# Mutating a nanobody against an RxLR effector protein

The target is an RxLR effector protein: MAKKTPMQRVKEEYGSKEALAEKVLGVLDRPEDEEAVAAFENNVKTMSNRKLLRLWDAHQLMTSKFGTKAKLVDAITNARFKGGNEDYARKLGTFTLPRLLDVARQHNLIKISELPRL

The starting nanobody, numbered sequentially along its chain: QVQLVESGGGLVQAGGSLRLSCAASGSTSNIDIMGWYRQAPGKQRELVAAINLFGITAYADSVKGRFTISRDNAKNTVYLQMNSLKPGDTAVYYCNLELDPEGGYSEYWGQGTQVTVSS

Co-folded model of the target and the binder:
């Protein structure tokens, strides 16, 4: 069976790109600065279907395997640094979830087959 | 390829301020994270501040409240405003840029700019 295109998947599973973008906006970390919030929202609303699906699928996987972003960050940090590393954990906090999950895969915390694919 | 050009370093007295700039040029279409690291003689390079494409920031504890990172996505430029500088802030400061290309990530470093804080 041929793999669905991003557009087909968004239409079938979420109804529209706009609907998916709203779901993604609801789960991403938000900047604290009011002026940055407007730019953040515009960035998400203008993303391609592929990029929106990548972010949403990563959030679902993170929740399923780790529960929260903080727990995912802790797992990666402890895999790389015995006893932790606060500076590294802070840097990881700026990563998007797809990137965090790829780092987790590099440390064998998840399998490559579990990563979202399009 | 991406090229990074840092500017704004120099000699300043304790309590003073400096503003570092780093402009990215070349293949910059997928910039994700921009940041600043520093390395003092005999020490490991350490994170100072980072900012992602959504404006989420991280700061080393030693600079919180004194340093502010910002970015201008139209110019592919990241800034570090450094206030209330201390002699312990003396280091070479490196700009760092991380791309988010589909299927992998790339990382680029500037050549570094010296910041010297005299007592």
């Amino acid at each position: 069976m041929a793999k669905k295109t991003p557009m087909q998947r968004v239409k079938e599973e979420y109804g529209s790109k706009e609907a998916l973008a709203e779901k993604v906006l609801g789960v991403l970390d938000r900047p604290e600065d009011e002026e940055a919030v407007a730019a953040f929202e515009n960035n998400v609303k203008t993303m391609s279907n592929r990029k929106l699906l990548r972010l949403w699928d990563a959030h679902q996987l993170m929740t399923s395997k780790f529960g929260t972003k903080a727990k995912l960050v802790d797992a990666i940090t402890n895999a790389r640094f015995k006893g932790g590393n606060e500076d590294y954990a802070r840097k990881l906090g700026t990563f998007t979830l797809p990137r965090l999950l790829d780092v987790a895969r590099q440390h064998n915390l998840i399998k490559i087959s579990e990563l979202p694919r399009l | 390829q991406v090229q990074l050009v840092e500017s704004g370093g120099g000699l300043v007295q304790a309590g003073g301020s400096l503003r570092l700039s780093c402009a990215a040029s070349g293949s910059t279409s997928n910039i994700d994270i921009m940041g600043w690291y520093r390395q003092a003689p005999g020490k490991q390079r350490e994170l100072v501040a980072a900012i992602n494409l959504f404006g989420i920031t991280a700061y080393a504890d030693s600079v919180k409240g004194r340093f502010t990172i910002s970015r201008d996505n139209a110019k592919n430029t990241v800034y570090l405003q450094m206030n209330s500088l201390k002699p312990g802030d003396t280091a070479v400061y490196y700009c760092n840029l991380e791309l988010d290309p589909e299927g992998g990530y790339s990382e680029y470093w500037g050549q570094g700019t010296q910041v010297t804080v005299s007592s």

All structures and binding effects here are computed, and however plausible they seem, none has been measured.

## Phe54Leu

The binder's Phe54, in CDR2, packs against the target's Leu28, Phe40, Asn43 and Met47. With leucine there, the mutant comes out behind the starting design in the prediction. Leu54 keeps Phe40 and Met47 but loses Leu28 and Asn43, so this largely hydrophobic patch probably needs the breadth of the ring.

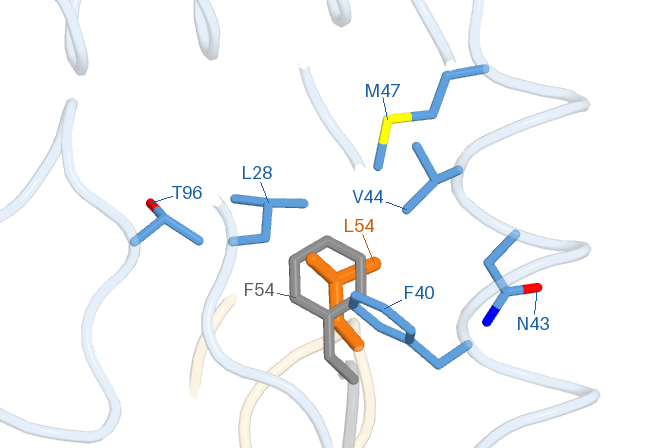
Phe54Leu near the target's Leu28, Phe40, Asn43 and Met47, with the old side chain gray, the new one orange and target residues blue. Throughout, dashed lines are the polar contacts of just the one model drawn; some don't hold up in repeat predictions, and the text doesn't count them.

## Tyr105Trp

In CDR3, Tyr105 rests on the target's Arg99. Tryptophan comes out level in the prediction, so the starting design remains the current lead. Trp105 keeps Arg99 and adds packing and a hydrogen bond with the target's Asp102, without evident benefit. Either ring seems to serve against the arginine.

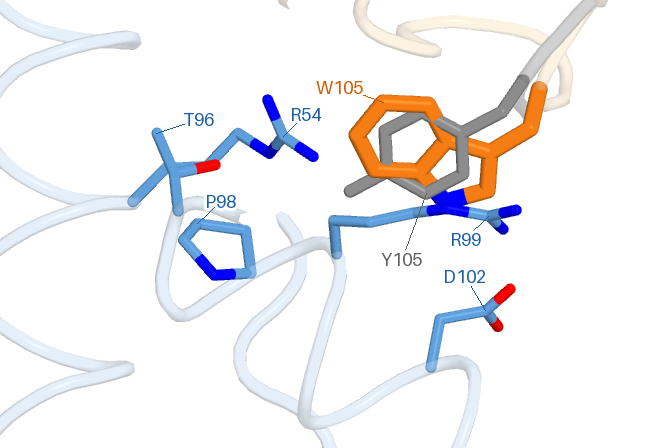
Tyr105Trp beside the target's Arg99 and Asp102.

## Gly55Gln

Gly55 of CDR2 only grazes the target's Pro31. The prediction puts the glutamine mutant behind. Gln55 packs on the target's Pro31 and Ala36, so contacts do not explain the loss. The loop may need a backbone shape that glycine adopts most easily.

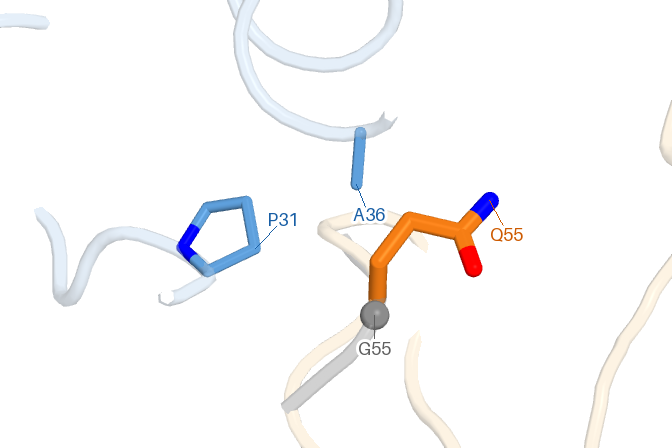
Gly55Gln with the target's Pro31 and Ala36.

## Gly55Leu/Glu102Trp

Here Gly55 changes along with CDR3's Glu102, which forms a salt bridge with the target's Arg50. This mutant comes out far behind, with no reliable predicted pose. Losing the glycine or the charge pair could be responsible, but the effects cannot be separated.

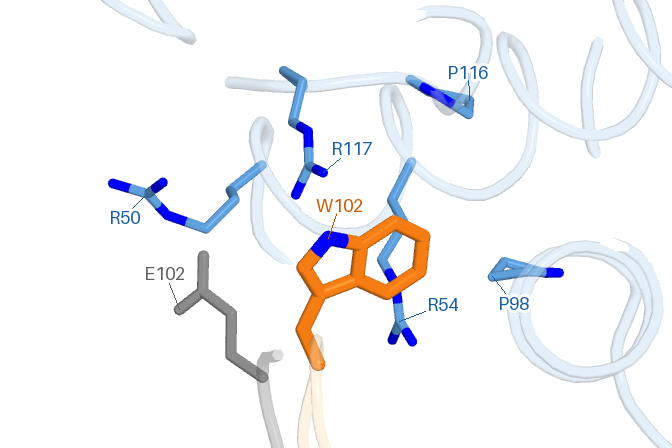
Glu102Trp, laid onto the current lead's pose, near the target's Arg50 and Arg54.

## Ala58His/Asn96Glu/Asp100Tyr

Ala58 in CDR2 packs on the target's Arg90. In CDR3, Asn96 brushes the target's Lys91 and Asp100 pairs with its Arg54. Together the mutations land far behind in the prediction, and the complex cannot be modelled with confidence. Crowding at position 58 and removal of the acid at 100 are both possible causes.

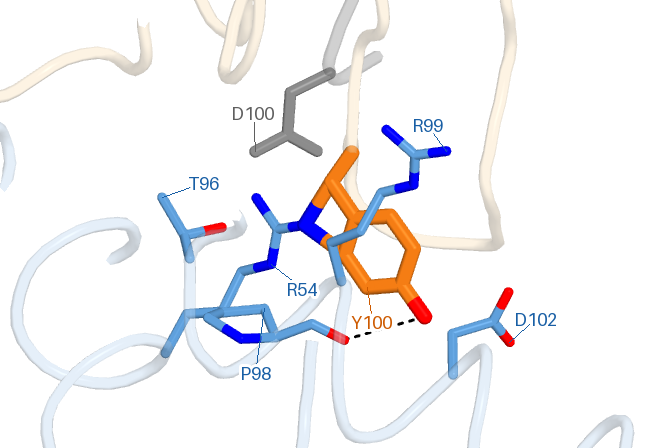
Asp100Tyr among the target's Arg54, Pro98 and Arg99.

## Asp32Glu/Phe54Gln

Asp32, in CDR1, makes only slight contact with the target's Thr96 and Arg99, while Phe54 sits in the hydrophobic patch. In the prediction, the pair comes out far behind and finds no dependable pose. A polar amide is probably a poor substitute for the ring, though this mutant alone cannot assign the blame.

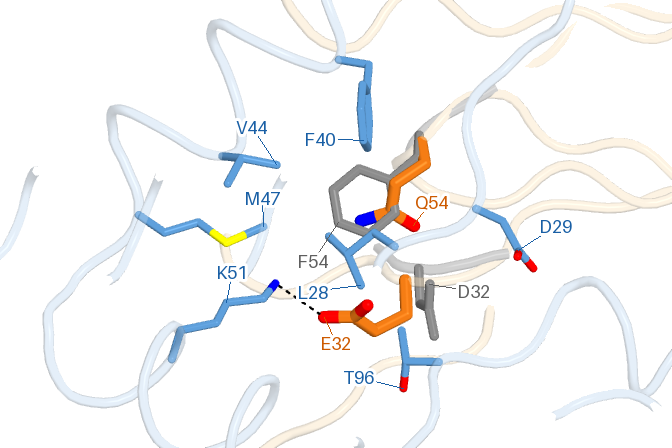
Asp32Glu/Phe54Gln with the target's Leu28, Phe40, Met47, Lys51 and Thr96.

## Ile33Glu/Phe54Tyr/Ile56Trp

Ile33 of CDR1 packs on the target's Thr94 and Phe95. In CDR2, Phe54 covers its patch and Ile56 lies along the target's loop of Asp29, Arg30 and Pro31. The mutant falls far behind, with no trustworthy predicted placement. A charge, a hydroxyl and extra bulk enter these packing sites at once, and any of them might disrupt the fit.

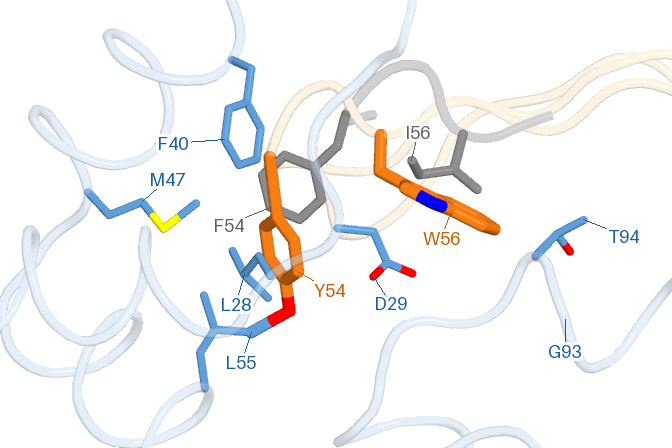
Phe54Tyr and Ile56Trp near the target's Leu28, Asp29, Phe40 and Met47.

## Asn52Gln/Asp100Gly

CDR2's Asn52 packs on the target's Thr94 and hydrogen-bonds to its backbone, while the binder's Asp100 pairs with Arg54. The prediction leaves this mutant far behind, its pose uncertain. Glutamine may be too long for that backbone bond, and glycine cannot form a salt bridge, so both are suspects.

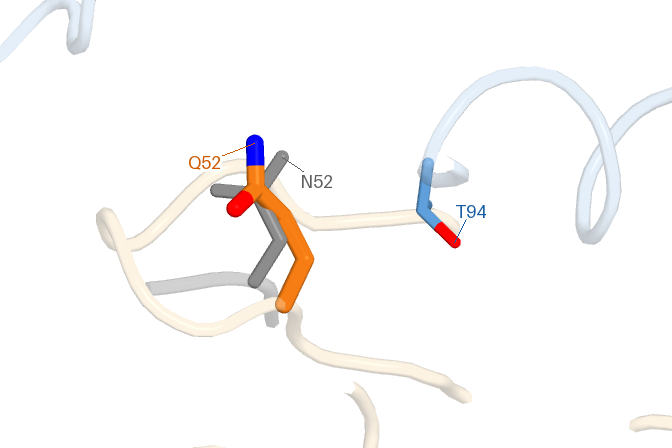
Asn52Gln next to the target's Thr94.

## Ala50Ser/Ile56Val

Both positions lie in CDR2, with Ala50 against the target's Lys91 and Ile56 against its Asp29, Arg30 and Pro31. The mutant comes out even in the prediction and is not kept. Ser50 trades the Lys91 contact for a hydrogen bond to the target's Thr94, and the shorter Val56 lets go of Pro31. These changes may cancel, or each may matter little.

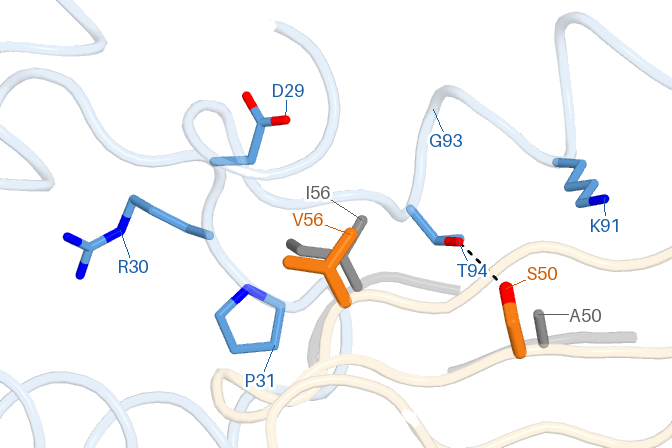
Ala50Ser/Ile56Val with the target's Asp29, Arg30, Pro31, Lys91 and Thr94.

## Ile33His/Asn52His/Phe54Thr

The binder's Ile33 and Asn52 meet the target around Thr94, and Phe54 fills the patch by Phe40. Replacing them puts the mutant far behind in the prediction, without a credible pose. Threonine is probably too small and polar for the patch, but the histidines could also clash.

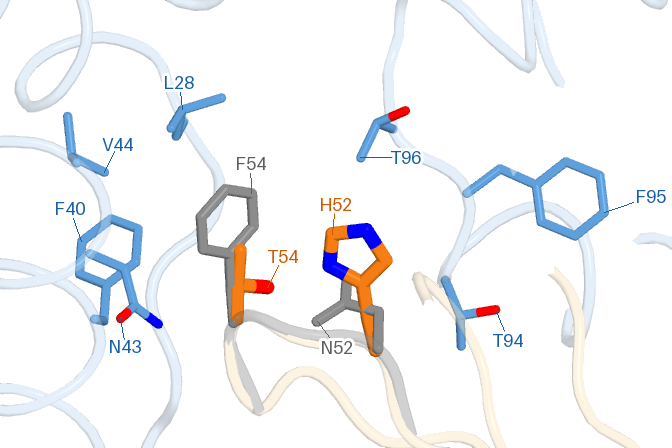
Asn52His and Phe54Thr, laid onto the current lead's pose, near the target's Leu28, Phe40 and Thr94.

## Glu98Asn

Glu98 in CDR3 forms salt bridges with the target's Lys91 and Arg99 and also packs on Arg99. Asparagine comes out neither ahead nor behind in the prediction, and the current lead stands. Asn98 retains only the packing, while the binder's Tyr105 gains a hydrogen bond to the backbone of the target's Pro98. The charge at 98 seems dispensable, perhaps because pairing it barely repays the cost of shedding water.

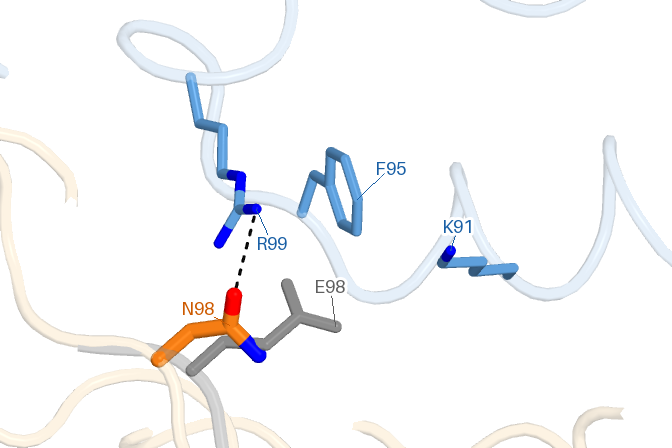
Glu98Asn with the target's Lys91, Phe95 and Arg99.

## Asp32Tyr/Ile56Met/Tyr105Ile

The binder's Asp32 skims the target's Thr96 and Arg99, Ile56 lies on the loop around Arg30, and Tyr105 leans on Arg99. This combination comes out far behind, and no convincing pose is predicted. Added bulk at 32 or the missing ring at 105 might be the cause, though Met56 cannot be excluded.

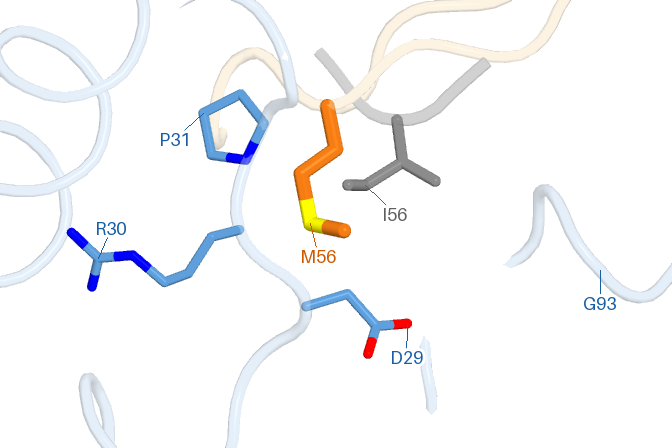
Ile56Met beside the target's Asp29, Arg30 and Pro31.

## Asp32Glu

Now CDR1's Asp32, only just in reach of the target's Thr96 and Arg99, changes alone. The mutant comes out ahead in the prediction and becomes the current lead. Glu32 forms a salt bridge with the target's Lys51 and a hydrogen bond with Thr96, probably because the extra methylene brings the acid within range. In hindsight, Phe54Gln is the likely liability in Asp32Glu/Phe54Gln.

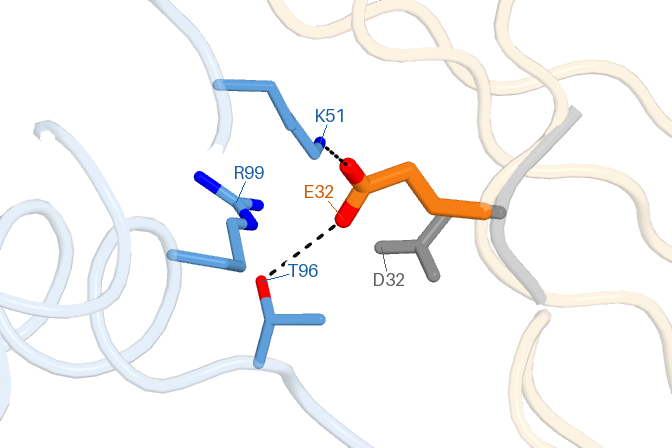
Asp32Glu with the target's Lys51, Thr96 and Arg99.

## Ile56Val/Asp100Thr

In the current lead, Ile56 still packs on the target's Asp29, Arg30 and Pro31, and Asp100 pairs with its Arg54. The prediction places this mutant behind. Val56 again loses Pro31, and Thr100 has no lasting contact. The binder's Glu32 also parts from Lys51, and its Leu53 loses a backbone hydrogen bond to the target's Asn43. Since Val56 was tolerated alongside Ser50, the missing acid is the likelier cause.

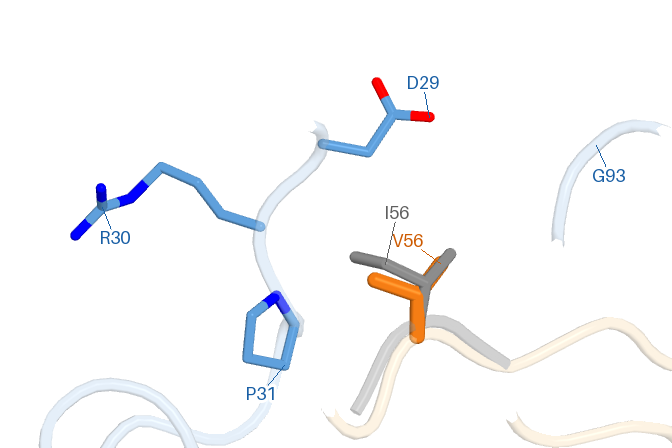
Ile56Val along the target's Asp29, Arg30 and Pro31.

## Thr57Ile/Glu98Leu

Thr57 of CDR2 hardly reaches the target's Thr94, and the binder's Glu98 now pairs only with Lys91. Coming out ahead in the prediction, this mutant takes over as the current lead. Ile57 stays marginal, whereas Leu98 packs on the target's Phe95 and Arg99. The binder's Glu32 switches from Lys51 to Arg99, and a hydrogen bond from the backbone of the binder's Leu99 to Arg99 appears as one from Tyr105 is lost. Nonpolar packing at 98 is a plausible source of the gain, although neither mutation is tested alone.

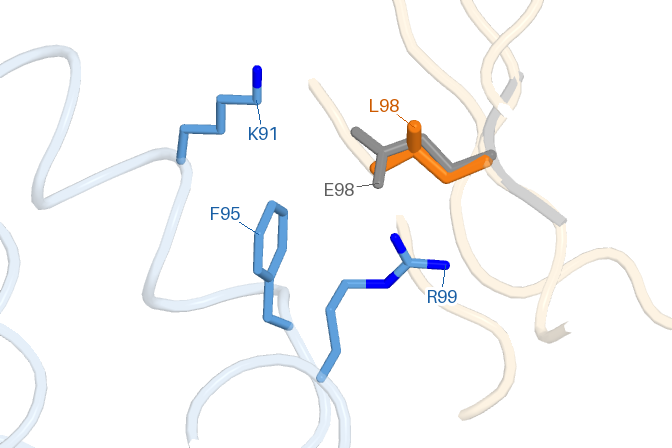
Glu98Leu among the target's Lys91, Phe95 and Arg99.

## Asn30Trp/Ile33Thr

In CDR1, Asn30 has no stable contact with the target, and Ile33 packs on its Phe95. This pair comes out behind in the prediction. Trp30 reaches the target's Met47 and Lys51, but Thr33 only brushes Thr94 and Phe95. The binder's Glu32 and Leu98 lose their contacts with Arg99, and Phe54 loses Asn43. A polar residue may suit position 33 poorly, or the tryptophan may shift the binder.

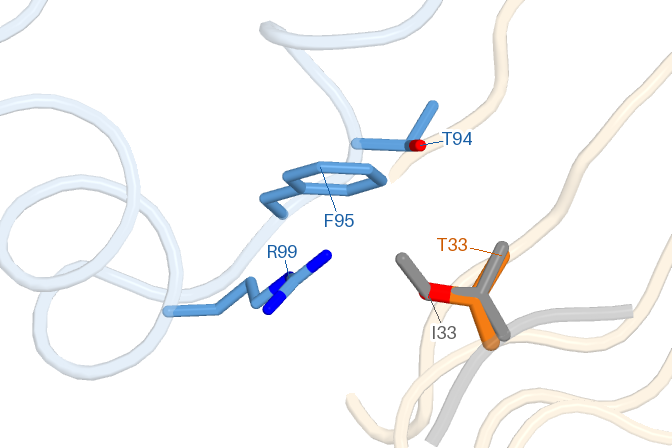
Ile33Thr near the target's Thr94, Phe95 and Arg99.

## Ile33Val/Pro101Asp/Glu102Asp

The binder's Ile33 rests on the target's Phe95. In CDR3, Pro101 grazes the target's Arg99, and Glu102 now only skirts its Arg50 and Arg54. The prediction puts this mutant ahead, making it the current lead. Val33 packs on both Thr94 and Phe95, the binder's Asp102 forms a salt bridge with Arg50, and Asp101 makes no steady contact. Elsewhere, the binder's Glu32 returns from Arg99 to Lys51, its Glu107 pairs with Lys91, and Tyr105 regains its backbone bond to Arg99 as Leu99 loses its own. Better placed acids and retained nonpolar packing may both help, but no single mutation can take the credit.

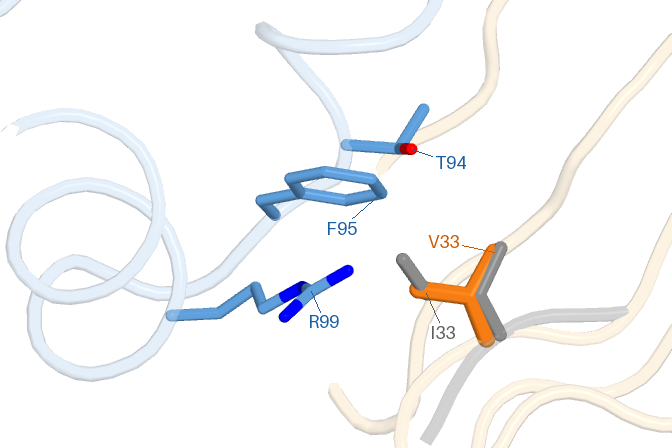
Ile33Val with the target's Thr94, Phe95 and Arg99.

## What the target wants from a binder

The best design carries Asp32Glu/Ile33Val/Thr57Ile/Glu98Leu/Pro101Asp/Glu102Asp. It comes out far ahead of the start in the prediction, with a confidently modelled interface.

Its sequence is: QVQLVESGGGLVQAGGSLRLSCAASGSTSNIEVMGWYRQAPGKQRELVAAINLFGIIAYADSVKGRFTISRDNAKNTVYLQMNSLKPGDTAVYYCNLLLDDDGGYSEYWGQGTQVTVSS

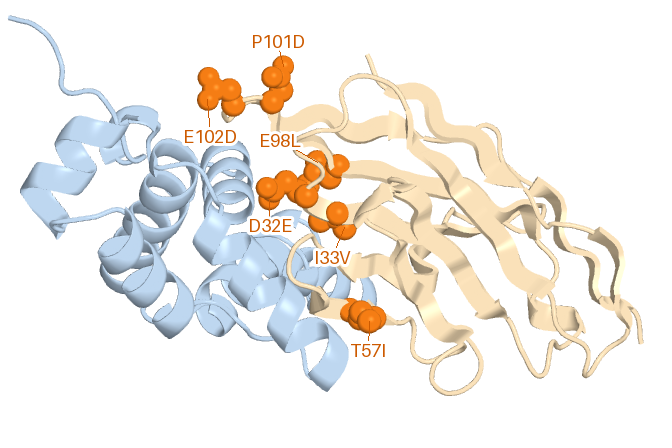
The whole final complex, with the target pale blue, the binder pale orange and side chains that differ from the start as orange spheres.

The predictions favor a nonpolar center. The binder's Phe54 covers the target's Leu28, Phe40, Val44 and Met47, and Ile56 lies on the neighboring loop. Around the target's Phe95, aliphatic side chains such as the binder's Val33 and Leu98 fit well. The binder's Asn52 bonds to the backbone of Thr94, and an aromatic ring at binder position 105 suits the target's Arg99.

Around this center, they favor acids that reach the target's basic helical residues. The binder's Glu32 pairs with Lys51, Asp100 with Lys51 and Arg54, Asp102 with Arg50, Glu107 with Lys91 and the framework's Asp61 with Arg90. Among the retained mutations, only Asp32Glu is shown to improve the prediction by itself.

The predictions argue against shrinking the binder's Phe54 or replacing Gly55. Less firmly, since the evidence comes from combined mutations, they disfavor polar residues at binder position 33, larger ones at 52 and removal of the acid at 100. Added contacts alone, like those of Gln55 and Trp105, do not guarantee better predicted binding.